# Side-chain swaps in a minibinder against an anti-sigma factor antagonist

The target was an anti-sigma factor antagonist from an Anaerolineae bacterium, possibly a single domain of the protein. The binder was a 63-residue minibinder.

Target sequence: MDNFSVNQAVSGDVAVVTIAGRVDSLTSVTLESELSKAMKEHKKIVLDMKSVEYLSSAGVRAIMKVLQSTQKSGGGVKLASLSKTVSEVLENVGVTQFVQTFSSTDEAVTSF

Starting binder sequence: MEILTAGDYRFAELDFEIVETGKTYFGFVLFDKDDKPIYIVLMDDEIKRYYESELGEFIKIIN

A model of the two together, with the target as the first chain:
Amino acid sequence: MDNFSVNQAVSGDVAVVTIAGRVDSLTSVTLESELSKAMKEHKKIVLDMKSVEYLSSAGVRAIMKVLQSTQKSGGGVKLASLSKTVSEVLENVGVTQFVQTFSSTDEAVTSF
Amino acid sequence: MEILTAGDYRFAELDFEIVETGKTYFGFVLFDKDDKPIYIVLMDDEIKRYYESELGEFIKIIN
Repeated sequence: MDNFSVNQAVSGDVAVVTIAGRVDSLTSVTLESELSKAMKEHKKIVLDMKSVEYLSSAGVRAIMKVLQSTQKSGGGVKLASLSKTVSEVLENVGVTQFVQTFSSTDEAVTSF
Repeated sequence: MEILTAGDYRFAELDFEIVETGKTYFGFVLFDKDDKPIYIVLMDDEIKRYYESELGEFIKIIN
């Protein structure tokens, strides 16, 4: 079962990282690696989660780690296009207290 | 463990032990607007919130 992907694009000084599929304990390793690569060149990160079907505790950990790293560099991370299910997970955990969410990547990028 | 600020909120990464099972998990402490800690434990199949009153009884902070 291999429907997970992570792709990067750039919008101005913002890296837009598009995530698709299931973020679980296995795929979160790849996600963290790709976010680390993006953070080498950009301190402003948008996670486009339109196609994220499932977000595990390991996925939440990955989001919190990128938040920590970008805050240290003076940037930030924002989330875009969350499904209702993913949004409820993040709200219940309290992550949305730290991370702004937007209905679209364009809104997230512009909010920087 | 270093406390970081994100907007109006502060957080730090922690490791927790579940008292009932002895299992350990990664998680966070989050401080709300009143500086009251909320402990978030990232378990295998679930994410649980614990309040300060539940330390010692249900979870322990490891390091």

The site lay mainly on the target's helices, where the nonpolar V60, M64, L67, V89, V93 and F98 mixed with the polar or charged S57, R61, Q68, Q71, E91, N92 and Q97. Loops supplied Y54, S56 and G94.

All structures and binding outcomes here were computed, not measured. Each trial altered the best binder so far, called the parent sequence, and was judged against it. The first parent was the starting binder, which could not be placed reliably on the target.

## Trial 1: F11M, F28Y and R49K

Engineered into the parent sequence, F11M, F28Y and R49K tightened predicted binding. The binder now took up a defined position. M11, on its second strand, lay against the target's M64 and F98. Y28, on the third, met M64 and hydrogen-bonded to the target's V93 backbone, while K49, on the fifth, hydrogen-bonded to the target's N92, including its backbone. A flexible methionine and a new tyrosine hydroxyl may have suited this partly nonpolar surface, but no swap could be credited alone. All three were carried forward.

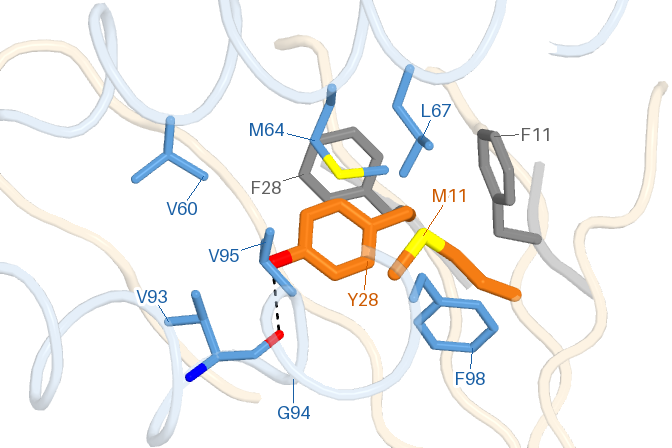
F11M and F28Y near the target's M64, V93 and F98, with old side chains gray, new ones orange and target residues blue. In every panel, a dashed line is a polar contact in that particular model; the text follows the consensus of the predictions, so the two can differ.

## Trial 2: T5V, R10K and E46P

The modelled interface after T5V, R10K and E46P was plausibly more stable. On the first strand, T5 had only grazed the target's F98, whereas V5 formed a backbone hydrogen bond to the target's Q71. Valine favors strands and may have steadied this one. K10, like the arginine before it, brushed F98, and P46 gave up a faint loop contact with the target's S57.

Elsewhere, the binder's E2, L4 and M11 gained contacts with the target's Q68, M64 and G94, respectively. The binder's Y9 left Q97, its E13 left Q68, and its Y28 lost the bond to V93. This variant became the parent sequence.

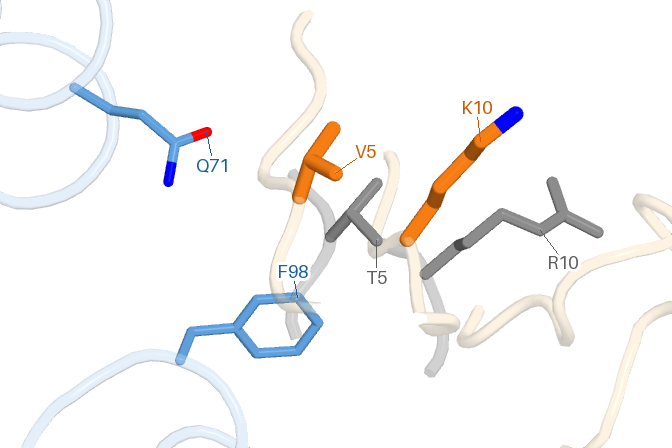
T5V and R10K with the target's Q71 and F98.

## Trial 3: I3L, F26Y and M43Q

For I3L, F26Y and M43Q, binding was expected to fall steeply. No reliable placement remained. In the parent, I3 had skimmed the target's Q68 and Q71, F26 had rested against its R61, and the loop residue M43 had covered its S57 and V60. Glutamine put a polar amide where methionine had met a valine, a possible cost, although the other swaps could also have mattered. The parent was kept.

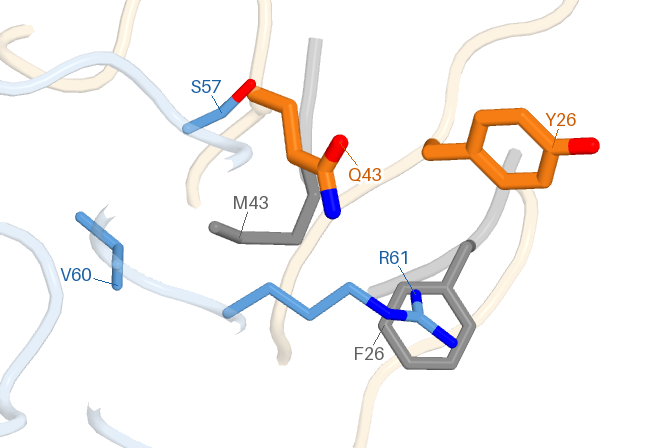
M43Q and F26Y beside the target's S57, V60 and R61.

## Trial 4: I3V, L4E and M43I

With I3V, L4E and M43I present, the binder's predicted hold loosened greatly. Its position became uncertain, and the swaps were dropped. L4 had nestled among the target's M64, L67, Q68 and F98, a largely nonpolar patch where a glutamate would be costly to bury. Valine shortened the lightly engaged I3. Isoleucine kept position 43 hydrophobic but branched near the backbone, so methionine's shape may have mattered too.

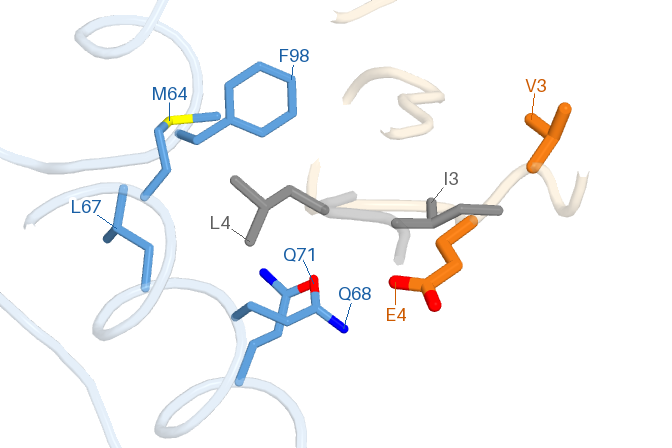
L4E and I3V laid onto the earlier design's pose, with the target's M64, L67, Q68, Q71 and F98.

## Trial 5: L4Q, Y28L and D45G

Checked computationally, L4Q, Y28L and D45G looked like a major downgrade. The binder had no dependable binding position, and the parent stayed. Glutamine made position 4 polar even without a charge, and leucine removed the Y28 ring from the target's M64. The loop residue D45 had touched the target's S56 and S57 and hydrogen-bonded to S57, including its backbone. Glycine had no side chain to offer there. Any of these losses could have contributed.

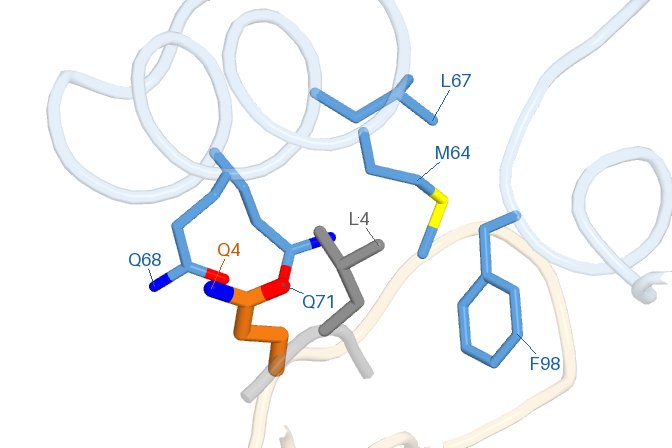
L4Q laid onto the earlier design's pose, among the target's M64, L67, Q68, Q71 and F98.

## Trial 6: F26D, D45T and I47S

Introduced into the parent sequence, F26D, D45T and I47S sharply weakened predicted binding. The binder shifted on the target. D26 hydrogen-bonded to the target's S57, whereas F26 had lain on R61. T45 lost the aspartate's bonds to S57 and only grazed the target's Y54 and T85. The loop residue I47 had touched the target's S57 and V93, but its serine replacement met V89 and bonded to N92.

The binder's L4 moved from the target's L67 and Q68 toward R61, with which the binder's E2 formed a salt bridge. The new polar contacts apparently did not repay the lost packing, and the variant was set aside.

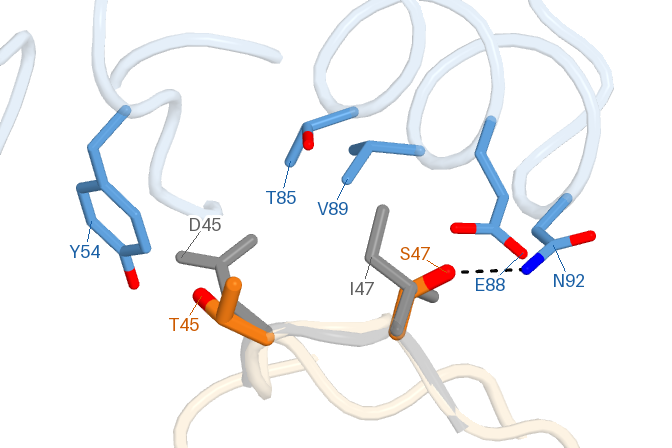
I47S and D45T, with the old binder laid onto the new pose, near the target's Y54, T85, E88, V89 and N92.

## Trial 7: A6K and E13M

After A6K and E13M, the modelled interface was plausibly far less stable. No convincing pose emerged. A6, on the first strand, had sat against the target's F98, while E13, on the second, had just reached its R61. A long lysine may have crowded the first site, and methionine removed a negative charge near the arginine. Neither swap was retained.

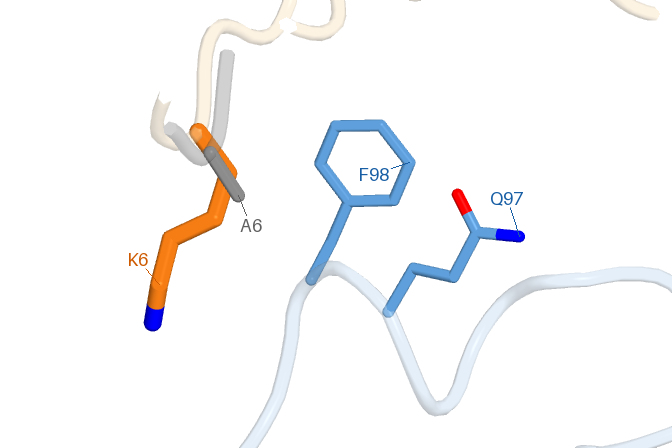
A6K beside the target's Q97 and F98.

## Trial 8: V5N, F26I and Y39D

For V5N, F26I and Y39D, the prediction was a large drop in binding. The binder could no longer be placed with confidence, and the parent stood. Y39, on the fourth strand, had both leaned on the target's V93 and hydrogen-bonded to its backbone, a double role that a short aspartate was unlikely to fill. Asparagine may have unsettled the strand where V5 bonded to the target's Q71, and isoleucine removed the flat ring from its R61.

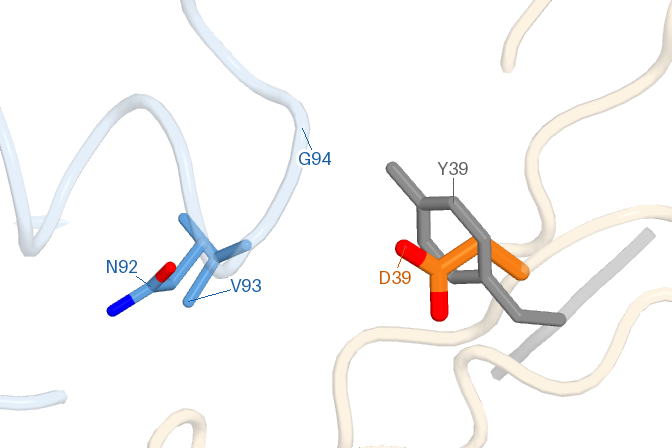
Y39D near the target's N92, V93 and G94.

## Trial 9: L4N, D44T and D45P

Once L4N, D44T and D45P were present, the binder's hold was expected to loosen severely. Its pose was unresolved, and the swaps were discarded. Asparagine was another polar replacement for the leucine on the target's M64, L67 and F98. D44 had made only glancing contact with the target's S57, but proline at 45 removed the carboxylate beside that serine and constrained the loop. Positions 4 and 45 were therefore the likelier causes.

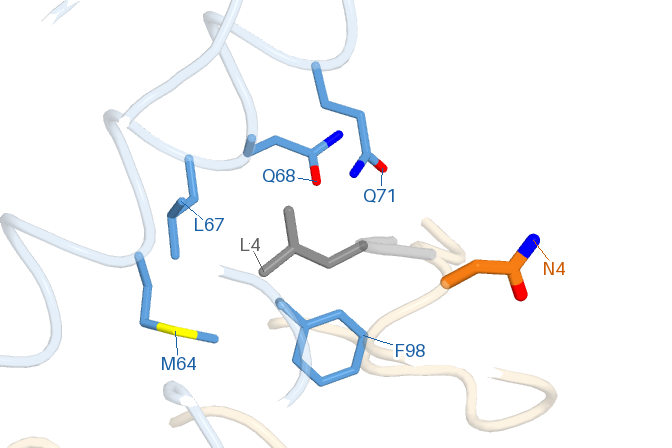
L4N laid onto the earlier design's pose, with the target's M64, L67, Q68, Q71 and F98.

## Trial 10: S53D

Assessed by computation, S53D looked about even with the parent sequence. Neither serine nor aspartate at this loop position made lasting contact with the target, which probably explained why the added charge mattered little. The parent kept S53.

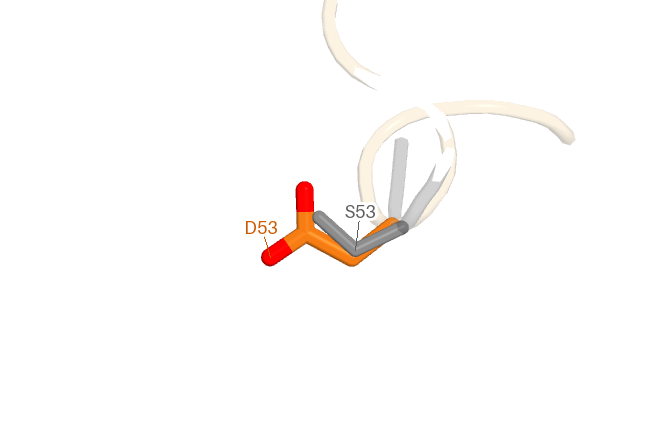
S53D, with no target residue close enough to be drawn.

## Trial 11: D44K

Built into the parent sequence, D44K tightened predicted binding. Lysine, like aspartate, only brushed the target's S57, so its own contacts did not explain the gain. Elsewhere, the binder's M43 gained the target's V93, and its I3 settled against the target's Q68 as its E2 withdrew. Reversing the charge beside D45 may have eased repulsion within the binder's loop. The swap was carried forward.

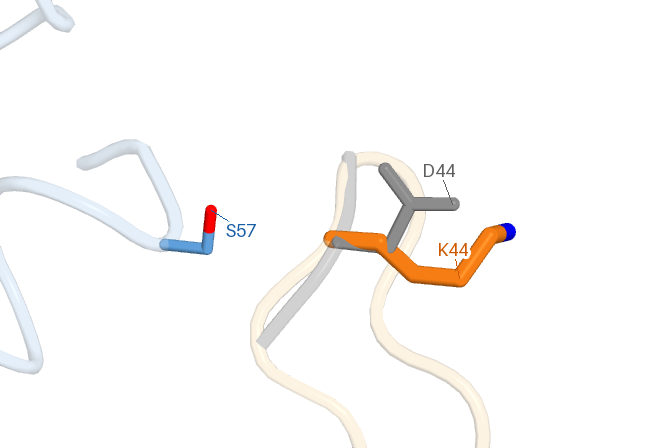
D44K beside the target's S57.

## Trial 12: K10R, M43E and D45P

The predicted interface after K10R, M43E and D45P was plausibly much less stable. No trustworthy pose survived, and the parent remained. K10R restored the original arginine at a position marginal to the target's F98. The loop changes seemed more disruptive: glutamate put a charge where M43 had spanned the target's S57, V60 and V93, and proline again displaced the aspartate bonded to S57.

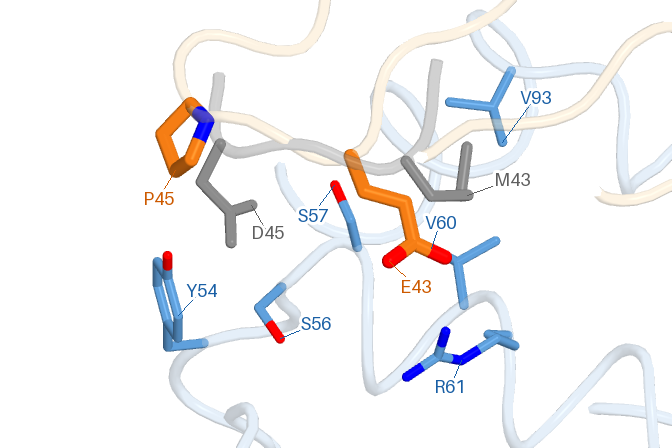
M43E and D45P near the target's Y54, S56, S57, V60, R61 and V93.

## Trial 13: A6S and F31L

For A6S and F31L, binding was expected to rise. S6 kept alanine's contact with the target's F98 and added a hydrogen bond to its Q97 backbone. Unlike the lysine tried earlier, serine offered a polar group with little extra bulk. Position 31, on the third strand, had no persistent target contact with either residue. A6S was thus the more evident explanation, though it was not tested alone. Both swaps entered the parent sequence.

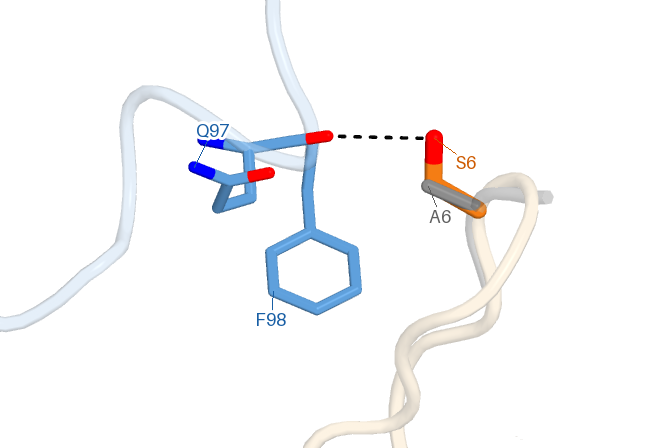
A6S with the target's Q97 and F98.

## Trial 14: Y9D, Y39W and D45S

With Y9D, Y39W and D45S in place, the binder's computed hold loosened drastically. It found no settled position, and the swaps were rejected. Aspartate removed the second-strand Y9 ring from the target's Q97 and F98. Tryptophan kept position 39 aromatic but was bulkier and lacked the hydroxyl that probably bonded to the target's V93 backbone. Serine at 45 could still form hydrogen bonds, but lacked aspartate's reach and charge.

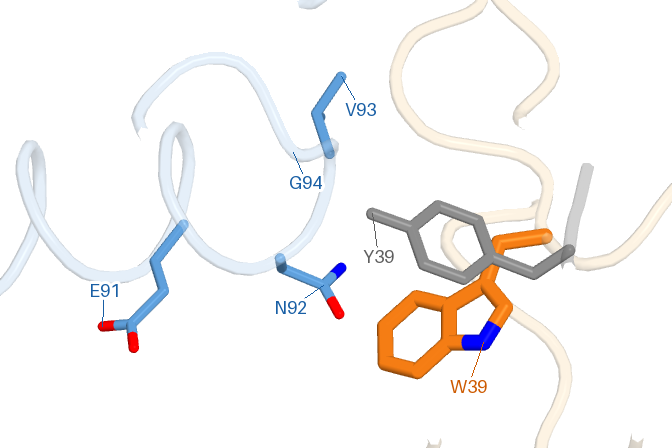
Y39W laid onto the earlier design's pose, near the target's E91, N92, V93 and G94.

## Trial 15: M1P, I3Y and D8N

Evaluated computationally, M1P, I3Y and D8N looked like a substantial downgrade. The binder's placement became unreliable, and the parent was retained. Neither M1, which opened the first strand, nor the loop residue D8 had steadily touched the target, whereas I3 had rested on its Q68. Tyrosine may have been too bulky there, or proline may have disturbed the strand, but the contacts did not settle the cause.

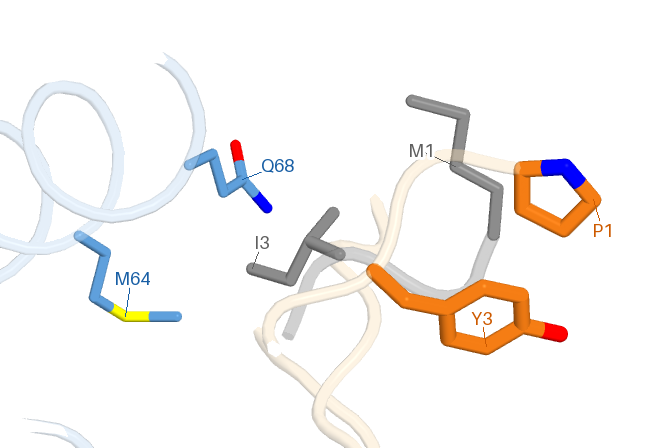
I3Y and M1P near the target's M64 and Q68.

## Trial 16: M11A and F26L

Added to the parent sequence, M11A and F26L greatly weakened predicted binding. No clear pose was found, and neither swap was kept. M11 had stretched across the target's M64, G94 and F98, a space that alanine was probably too short to fill. Leucine kept position 26 hydrophobic but offered no aromatic face to the target's R61.

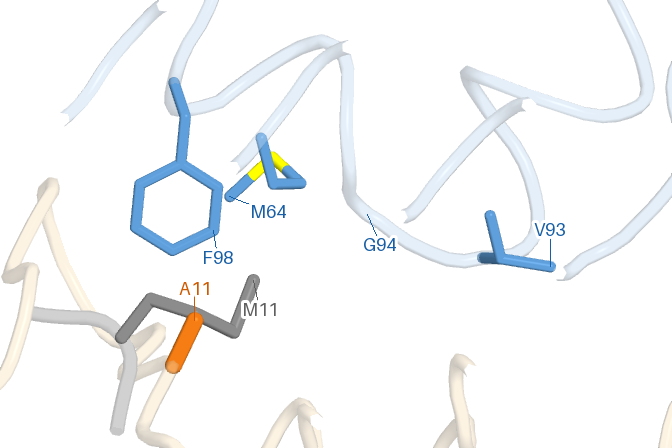
M11A among the target's M64, V93, G94 and F98.

## Trial 17: M11F and I47S

Following M11F and I47S, the modelled interface was plausibly far less stable. The binder again lacked a dependable position, as it had at the start with F11. A rigid ring may have fitted less well than methionine among the target's M64, G94 and F98. Serine also removed the hydrocarbon that I47 had set against the target's V93, so the causes could not be separated. The parent was unchanged.

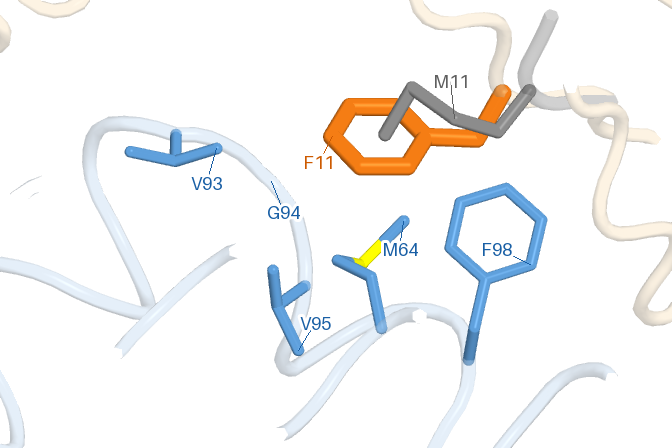
M11F near the target's M64, V93, G94, V95 and F98.

## The final design

The best design was the one from trial 13, carrying T5V, A6S, R10K, F11M, F28Y, F31L, D44K, E46P and R49K. It was predicted to bind far better than the starting binder, through a confidently modelled interface.

Final binder sequence: MEILVSGDYKMAELDFEIVETGKTYFGYVLLDKDDKPIYIVLMKDPIKKYYESELGEFIKIIN

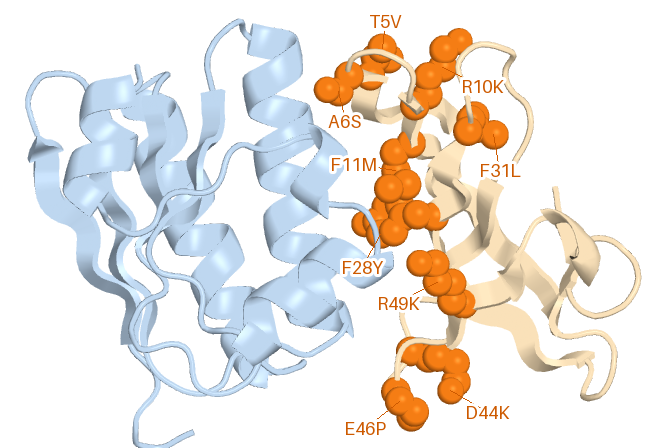
The whole final complex, with the target pale blue, the binder pale orange and side chains that differ from the start as orange spheres.

## What the target wanted from a binder

The predictions favored nonpolar and aromatic cover for the target's M64, L67 and F98, supplied by the binder's L4, Y9, M11, Y28 and L30. Leucine suited position 4 and a flexible methionine position 11. The binder's Y39, V41, M43 and I47 covered the target's V93, with M43 also reaching V60, and its F26 presented a plain aromatic ring to the target's R61.

Around this packing, the predictions favored well-placed hydrogen bonds from binder to target: the V5 backbone to Q71, a small S6 to Q97, Y39 to V93, D45 to S57 and K49 to N92. Lysine was preferred to aspartate at the binder's position 44.

The changes to avoid in the binder were polar residues at 4 or 47, a long side chain at 6, alanine or phenylalanine at 11, and the replacements tried for I3, F26, Y39, M43 and D45, even the conservative ones. Because these were all tested in combinations, the predictions supported the overall pattern more firmly than any single rule.